# Refining a nanobody against a YdgH/BhsA/McbA-like protein

The target is a YdgH/BhsA/McbA-like domain-containing protein from Thorsellia anophelis, possibly just one domain of it. The binder is a 125-residue nanobody. All structures and binding effects described here are computed rather than measured.

Target sequence: MNFFKIGLVMALTFMFSSVWAAELVEVQNGQRIGSIVESSHNGIEEGLARIAIQADEMGGKSYRITGINDNENGSFNIFAEVYR

Starting nanobody: QVQLQESGGGLVQAGGSLRLSCAASGRTFSIGTVGWFRQAPGKEREFVAAILWGLNYIKYVDSVKGRFTISRDNSKNTVYLEMNSLKPEDTAVYYCGAALSYLSNPSDPSKYDYWGQGTQVTVSS

Predicted starting complex, target first:
């Protein structure tokens, strides 16, 4: 989990998260169970939020962003690995 | 509150190298984006490079690609700008900025919430 962002995510997560939710990490910390490709047309933050939901629906405990491609048309392709 | 302090500027001959540091303190856990900008006298502050923390996403302005490298040190809350093959047109005050979100357009200075005081880089011919 990245140092700069972990505290903010955990604070918001605590307020809403007694029911969650795969955690963003910087390195693999479990068994790989799948991957996600997300096309975001409303910015990186929206794409990350959808990836978190998808990782949780897959039964993941965590996920890692493995790449972000700027399509240079206002959209991004975001790649993640999901871990149990 | 986040405080940013740049360091590492100075005078260097064309073709030389410098490494700038941007040290962050305060509520650093909330920072999502760190960017380097520069401003020459009489010009607007222009984008140089940015890193989205923890996302393996780095962006450079075209004029510095292959010469400048942005990186970070997780243990020290510090972002670096390694500048190689410096040219006189790189002369400017360099600023680091921080935003509390993962910026989709990190080249836009209006999106940054905090700024350092700047460090002067002068490249002589």
């Amino acid at each position: 989990m990245n140092f700069f962002k972990i505290g903010l995510v955990m604070a918001l997560t605590f307020m809403f998260s007694s029911v969650w939710a795969a955690e963003l990490v910087e390195v693999q910390n479990g068994q790989r169970i799948g991957s996600i490709v997300e096309s975001s047309h409303n910015g990186i933050e929206e794409g990350l939020a959808r990836i978190a939901i998808q990782a949780d629906e897959m039964g993941g405990k965590s996920y890692r962003i493995t790449g972000i491609n700027d399509n240079e048309n206002g959209s991004f392709n975001i790649f993640a690995e999901v871990y149990r | 509150q986040v405080q940013l302090q740049e360091s590492g500027g100075g005078l260097v001959q064309a073709g030389g190298s410098l490494r700038l540091s941007c040290a962050a303190s305060g509520r650093t856990f909330s920072i999502g984006t760190v960017g380097w900008f520069r401003q020459a006298p009489g010009k607007e502050r222009e984008f140089v490079a940015a890193i989205l923390w923890g996302l393996n996403y780095i962006k450079y302005v075209d004029s510095v690609k292959g010469r400048f490298t942005i990186s970070r040190d997780n243990s020290k809350n510090t972002v670096y700008l390694e500048m190689n093959s410096l040219k006189p047109e790189d002369t400017a005050v360099y600023y680091c900025g921080a935003a509390l979100s993962y910026l989709s357009n990190p080249s836009d200075p209006s999106k940054y919430d905090y700024w350092g005081q700047g460090t002067q880089v002068t490249v002589s011919s």

Residues are numbered sequentially along each chain, without an antibody numbering scheme.

The starting design sits on a hydrophobic patch with acidic neighbors. In CDR2, Leu55 rests against the target's Leu24, Leu48 and Ile65, and Tyr57 against its Ile44 and Ile68. In CDR3, Tyr102 lies along Glu45 and Leu48 of a target helix, and its backbone hydrogen-bonds to Glu45. Nearby, the binder's Ser104 hydrogen-bonds to the backbone of target Ile44 and touches target Phe76. Salt bridges join CDR2's Lys59 to target Asp70 and framework Arg72 to target Glu26.

Each round alters the parent, meaning the best design so far, and is compared with it.

## Round 1: S101R

The S101R variant is predicted to bind about as well as the parent. Ser101 in CDR3 only grazes target Glu45. Arginine could pair with that acid, but it too makes just a glancing contact, and the binder shifts position. The parent is kept.

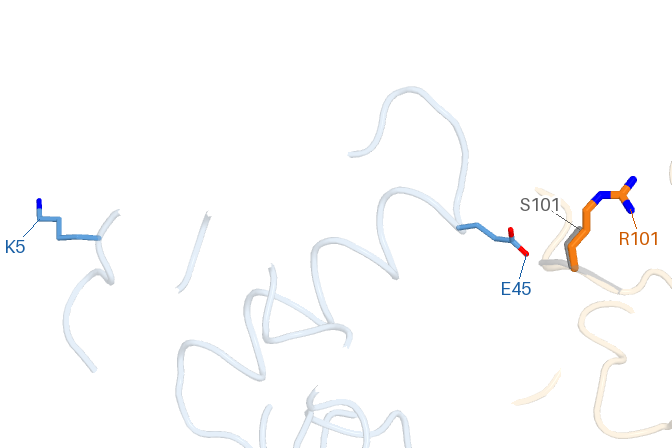
S101R near target Lys5 and Glu45, with the old side chain gray, the new one orange and target residues blue. In every panel, a dashed line is a polar contact in that particular model; the text follows the consensus of the predictions, so the two can differ.

## Round 2: L52Y/K59I

L52Y/K59I is expected to make the binder far less potent. In the parent's CDR2, Leu52 brushes target Ile44 and Lys59 pairs with target Asp70. The variant cannot be placed reliably on the target. Isoleucine cannot form a salt bridge and tyrosine may be too bulky, but their effects cannot be separated. Both are dropped.

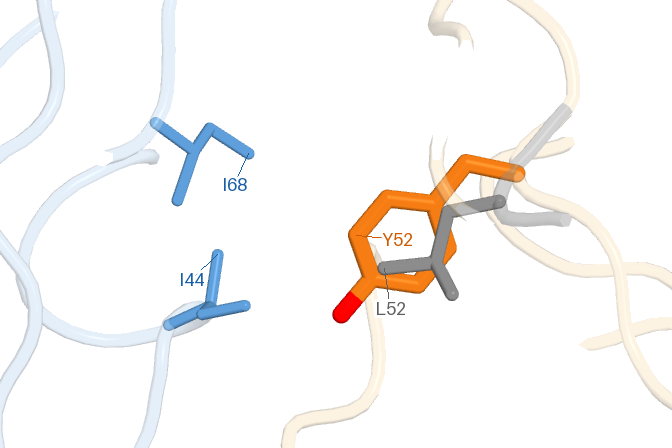
L52Y beside target Ile44 and Ile68.

## Round 3: S30G

In the model, S30G performs on par with the parent. Ser30 in CDR1 has no lasting contact, and glycine only skims target Lys5. This side chain seems to contribute little, and the parent stands.

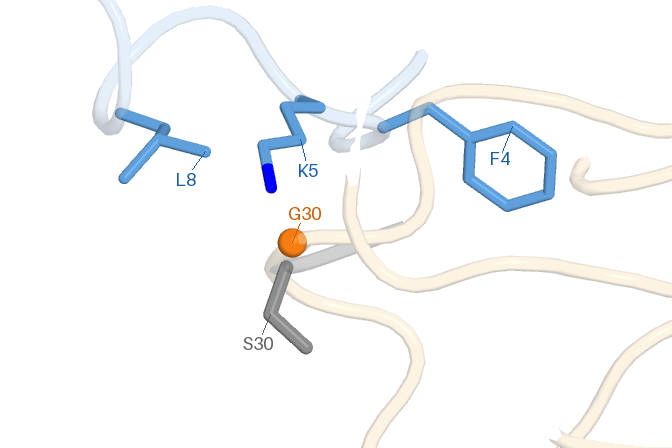
S30G with target Phe4, Lys5 and Leu8.

## Round 4: F29S/G54M

If we introduce F29S/G54M, we see tighter predicted binding. Position 29 in CDR1 makes no consistent contact before or after. In CDR2, Gly54 hardly reaches target Glu26, whereas methionine lies along the loop formed by Leu24, Val25 and Glu26. Elsewhere, the binder's Asn74 gains a hydrogen bond to Glu26, Ser101 settles against Glu45, and Tyr102 reaches Leu24.

A flexible, nonpolar side chain suits that partly hydrophobic loop, though this round alone cannot divide the credit. The double variant becomes the parent.

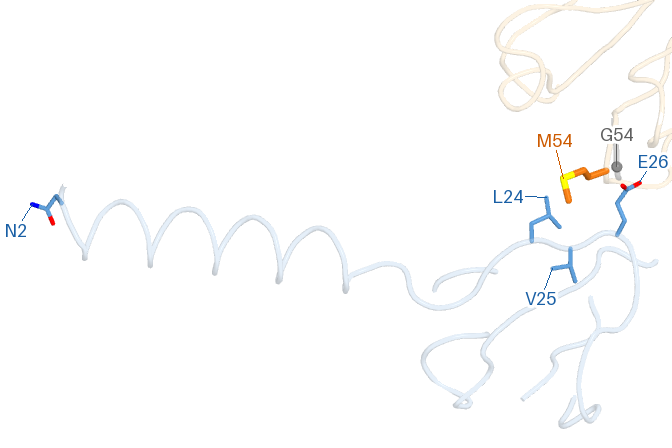
G54M with target Asn2, Leu24, Val25 and Glu26.

## Round 5: L55I/N56D

Modelled with the target, L55I/N56D appears to be a weaker binder. In CDR2, Ile55 keeps leucine's contacts with target Leu24, Ile65 and Ile68 but loses Leu48. The binder's Ser101 and Tyr102 also lose their packing against Glu45. Neither Asn56 nor Asp56 holds a contact.

Isoleucine branches closer to the backbone and may fill the patch less well, while aspartate brings negative charge toward an acidic site. Either could be responsible, and neither is kept.

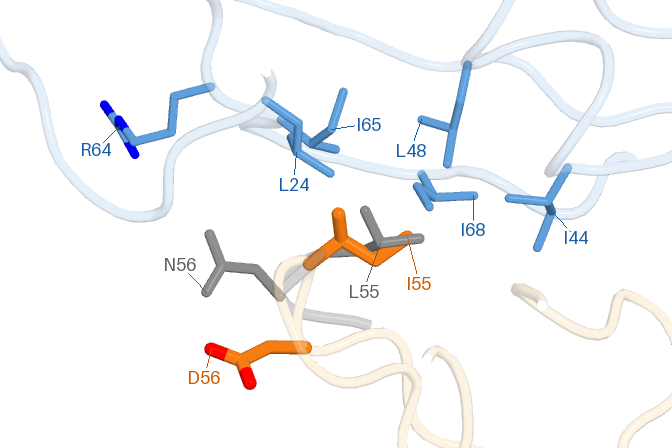
L55I/N56D with target Leu24, Ile44, Leu48, Arg64, Ile65 and Ile68.

## Round 6: Y57V/Y102H

The Y57V/Y102H variant is judged a far poorer binder in the prediction. No dependable arrangement of the complex emerges. In the parent, Tyr57 covers target Ile44 and Ile68, while Tyr102 covers Leu24, Glu45 and Leu48. Shrinking both probably strips away too much nonpolar contact, although each one's share is unknown. Both tyrosines stay.

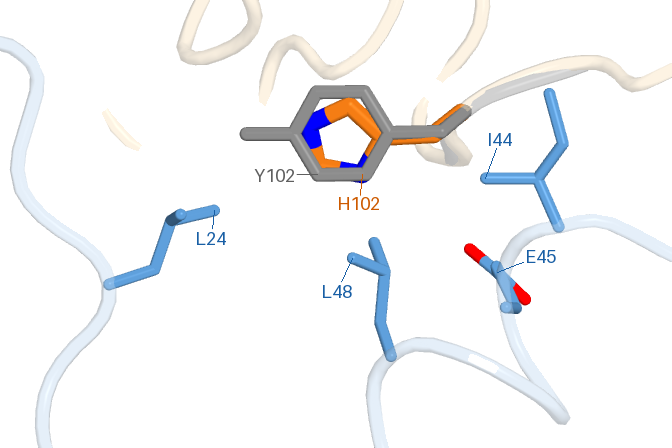
Y102H with target Leu24, Ile44, Glu45 and Leu48.

## Round 7: M54G

M54G is expected to lower the binder's potency. Restoring glycine reduces the contact with target Leu24, Val25 and Glu26 to a faint touch on Glu26. The binder's Ser101 also slips off Glu45, and Tyr102 off Leu24.

Because Ser29 remains, this isolates a benefit from Met54, which seems both to add contact and to help seat CDR3. Methionine is retained.

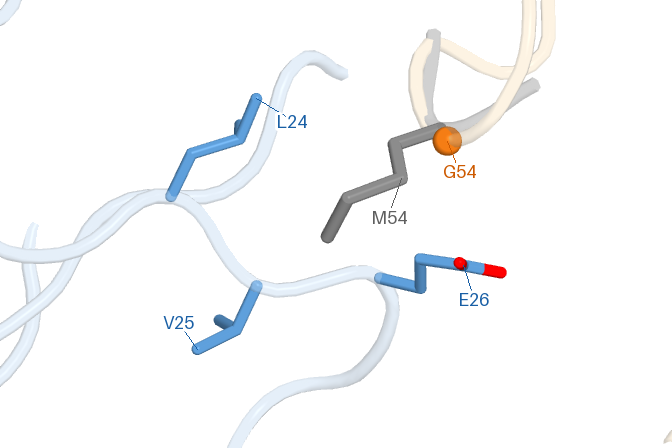
M54G beside target Leu24, Val25 and Glu26.

## Round 8: N56Y/S104K

Against the target, N56Y/S104K performs far worse than the parent in the model, which finds no trustworthy binding position. Asn56 has no regular contact to lose, but Ser104 hydrogen-bonds to the backbone of target Ile44 and touches Phe76. A long lysine may not fit there, though the new tyrosine could also interfere. The pair is discarded.

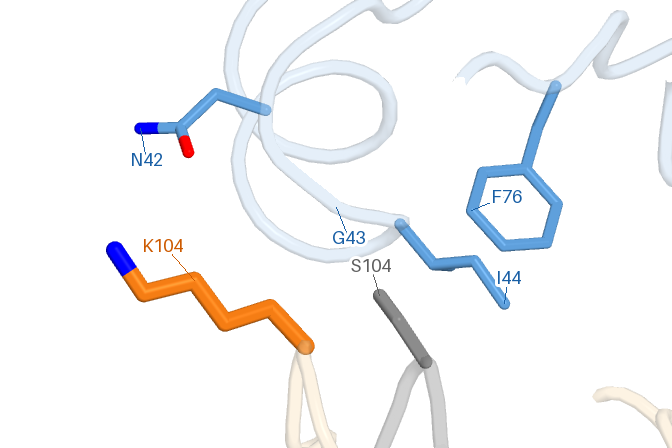
S104K with target Asn42, Gly43, Ile44 and Phe76.

## Round 9: L55F

With L55F, we see much looser predicted binding. Leu55 nestles among target Leu24, Leu48, Ile65 and Ile68, and with phenylalanine the complex has no reliable placement. Both residues are hydrophobic, so shape is the likely problem: a rigid ring may not fit where leucine does. Leucine stays.

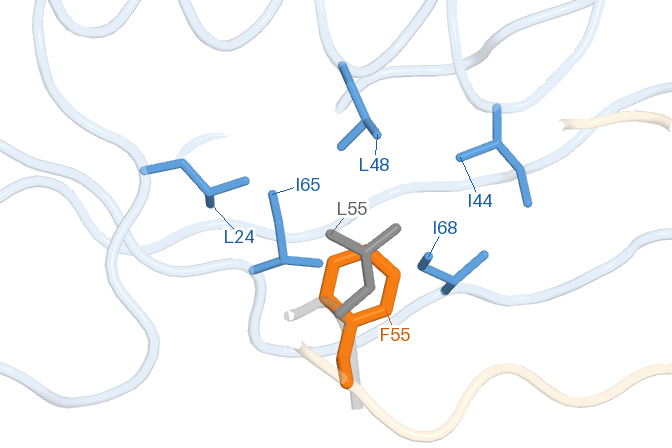
L55F among target Leu24, Ile44, Leu48, Ile65 and Ile68.

## Round 10: S104Y

The modelled S104Y variant looks like a far weaker binder, and its position on the target is uncertain. Serine's short side chain lets CDR3 approach the backbone of target Ile44 while touching Phe76. Tyrosine also has a hydroxyl, but carries it on a large ring that probably prevents this close approach. The parent is unchanged.

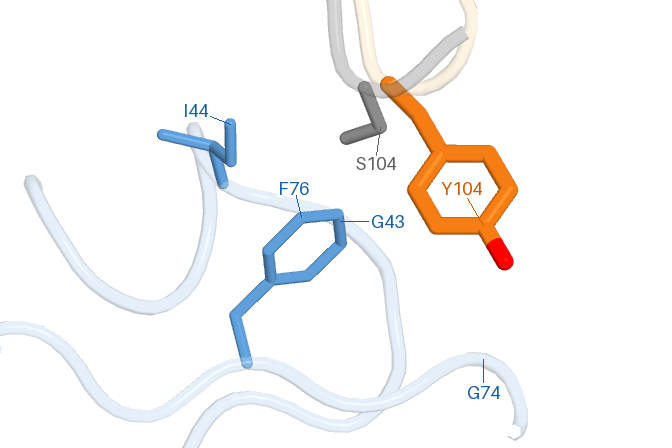
S104Y with target Gly43, Ile44, Gly74 and Phe76.

## Round 11: Y57W

The Y57W variant's predicted binding is roughly equivalent to the parent's. Tryptophan preserves the contacts with target Ile44 and Ile68 and extends to Asp70 and Phe76. This CDR2 position evidently has room for a larger aromatic, but the broader contact brings no clear gain. Tyrosine is kept.

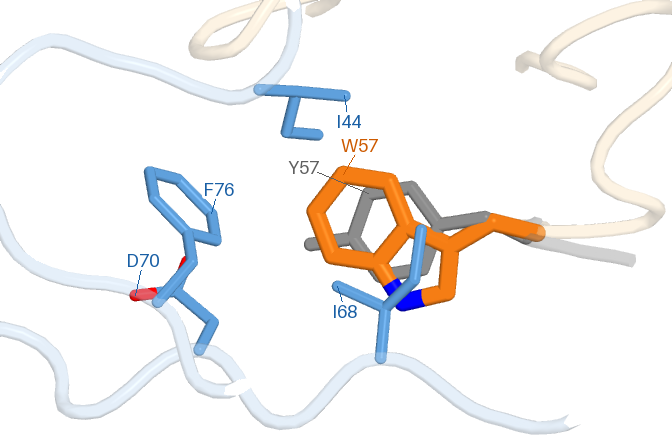
Y57W with target Ile44, Ile68, Asp70 and Phe76.

## Round 12: G32K

G32K is expected to make the binder more potent. Gly32 in CDR1 has no stable contact, while lysine just reaches target Glu45. So light a touch explains little by itself, but attraction between the added positive charge and the glutamate is a plausible cause. Lys32 joins the parent.

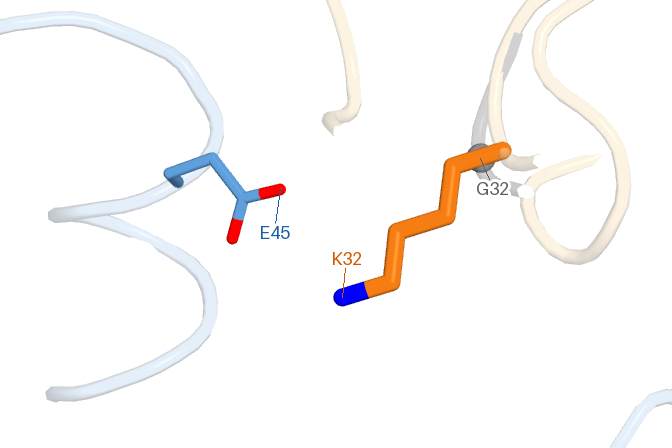
G32K near target Glu45.

## Round 13: S101H

S101H performs about level with the parent in the prediction. Like serine, histidine rests against target Glu45, and it adds a hydrogen bond to it. That bond may merely replace ones made with water. As with arginine earlier, a larger polar residue offers no clear advantage, so serine remains.

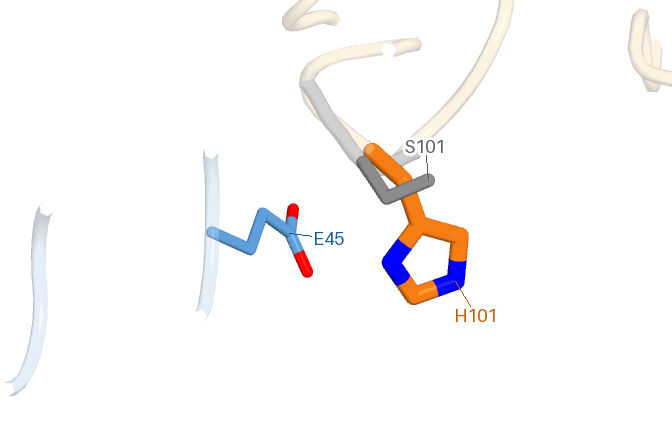
S101H beside target Glu45.

## Round 14: Y102W

If we introduce Y102W, predicted binding holds steady. Tryptophan covers the same target residues, Leu24, Glu45 and Leu48, and keeps the backbone hydrogen bond to Glu45, although the binder's Ser101 loses its packing there. Either large aromatic seems able to serve, and the parent keeps tyrosine.

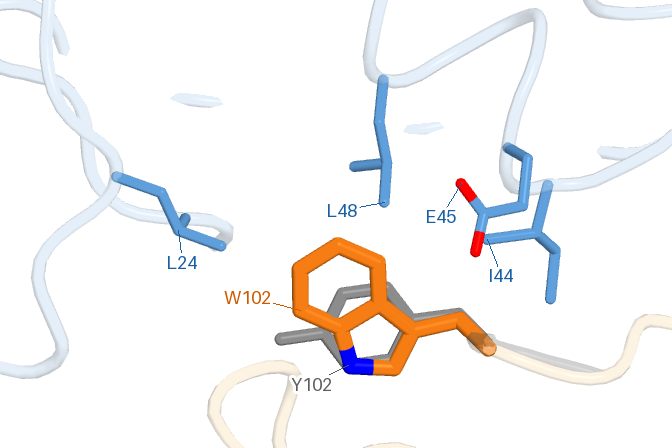
Y102W with target Leu24, Ile44, Glu45 and Leu48.

## Round 15: W53L

Modelled in the complex, W53L appears to be a stronger binder. Both tryptophan and leucine at this CDR2 position only graze target Glu26, so the contacts do not explain the gain. The smaller side chain might help the loop position its neighbors, but that is conjecture. Leu53 is carried forward.

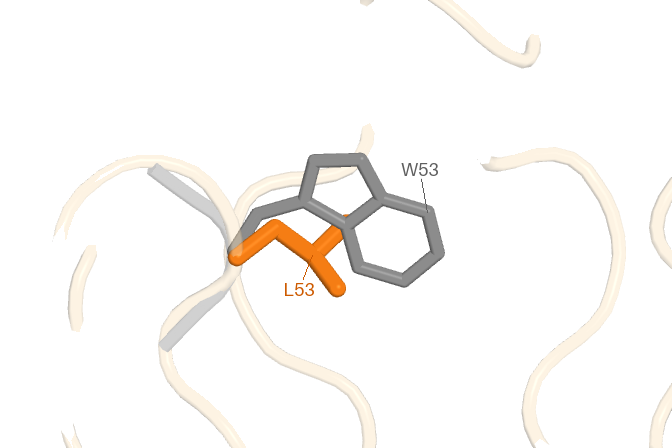
W53L, with no target residue close enough to be drawn.

## Round 16: L52S

The L52S variant is predicted to bind less well than the parent. Leu52 brushes target Ile44, and the small, polar serine loses that contact. Even this marginal hydrophobic touch may matter, or leucine may support the shape of CDR2. It stays.

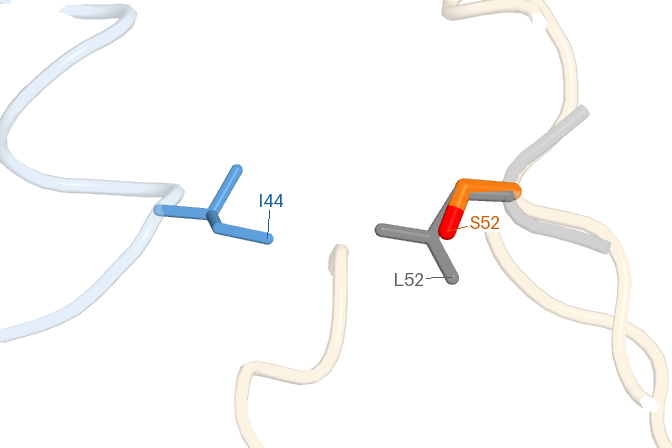
L52S near target Ile44.

## Round 17: S104Y

On the current parent, which has gained Lys32 and Leu53, S104Y is again expected to make the binder far less potent. This time its contacts can be read. Tyrosine lies against target Gly43, Gly74 and Phe76 and hydrogen-bonds to the Gly74 backbone, but the bond to Ile44 is gone.

The binder's Tyr57 also loses Ile44, and Ser101 loses Glu45. The ring seems to win local contacts by pushing the binder off the helix. Serine is retained.

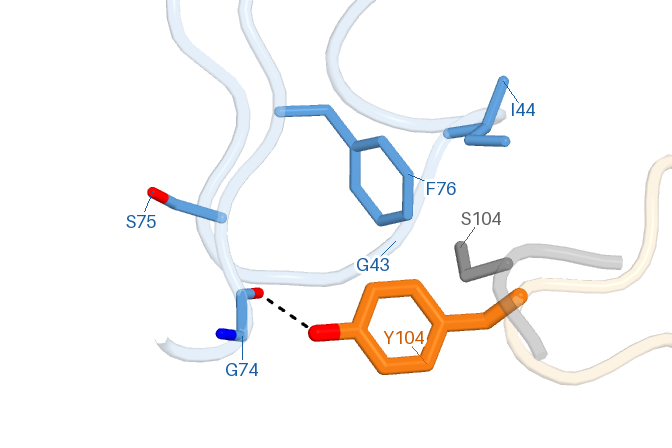
S104Y with target Gly43, Ile44, Gly74, Ser75 and Phe76.

## Round 18: S104F

In the model, S104F performs far worse than the parent. Phenylalanine meets target Gly43 and Phe76 but cannot supply serine's hydrogen bond to Ile44. The binder's Tyr57 separates from Ile44, Ser101 from Glu45, and Tyr102 from Leu24. Rings with and without a hydroxyl fare badly, suggesting that their bulk and the lost bond are the trouble. The replacement is dropped.

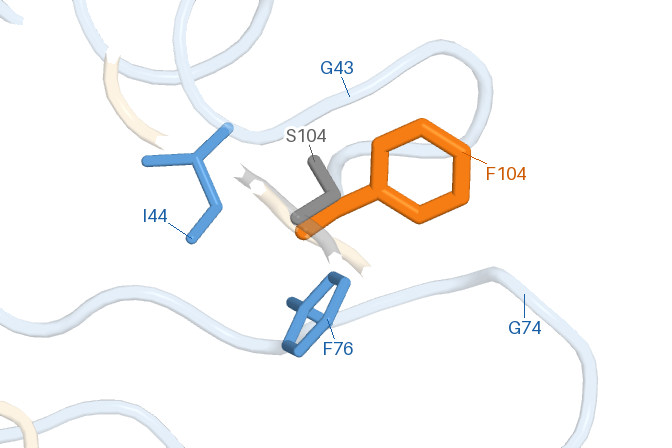
S104F with target Gly43, Ile44, Gly74 and Phe76.

## The final design

The best design comes from round 15 and carries F29S/G32K/W53L/G54M. It is predicted to bind far better than the start, with a confidently modelled interface. In this final complex, the binder's Lys32 forms a salt bridge with target Glu45, and framework Lys76 joins Arg72 in pairing with target Glu26.

Final nanobody: QVQLQESGGGLVQAGGSLRLSCAASGRTSSIKTVGWFRQAPGKEREFVAAILLMLNYIKYVDSVKGRFTISRDNSKNTVYLEMNSLKPEDTAVYYCGAALSYLSNPSDPSKYDYWGQGTQVTVSS

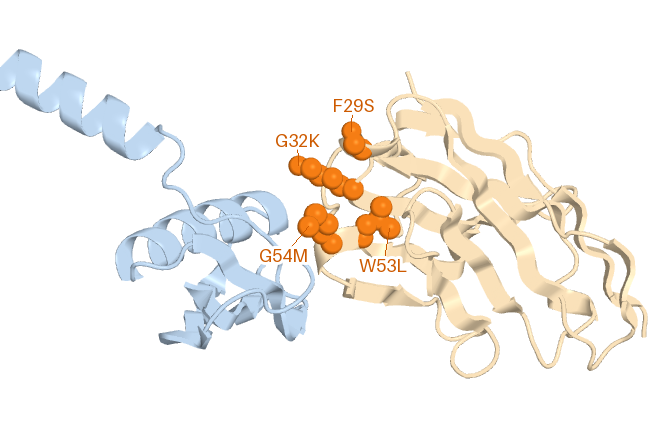
The whole final complex, with the target pale blue, the binder pale orange and the side chains that differ from the start as orange spheres.

## What this target wants from a binder

The predictions favor well-fitted nonpolar side chains over the hydrophobic patch: leucine at binder position 55, methionine at 54 along the target's Leu24 to Glu26 loop, and tyrosine or tryptophan at 57 and 102. Leucine is also preferred to serine at 52 and, for unclear reasons, to tryptophan at 53.

Around the patch, they favor positive charge facing the target's acids. Lys32 meets Glu45, Lys59 meets Asp70, and Arg72 and Lys76 meet Glu26, though only Lys32 is tested alone. Placement seems to matter, since arginine at 101 brings no clear gain.

Position 104 is best left as serine, small and able to hydrogen-bond to the backbone of target Ile44. The predictions argue against rings there, phenylalanine at 55, glycine at 54, and shrinking both interface tyrosines together. Extra contacts appear worthwhile only when the binder stays seated against the target's helix.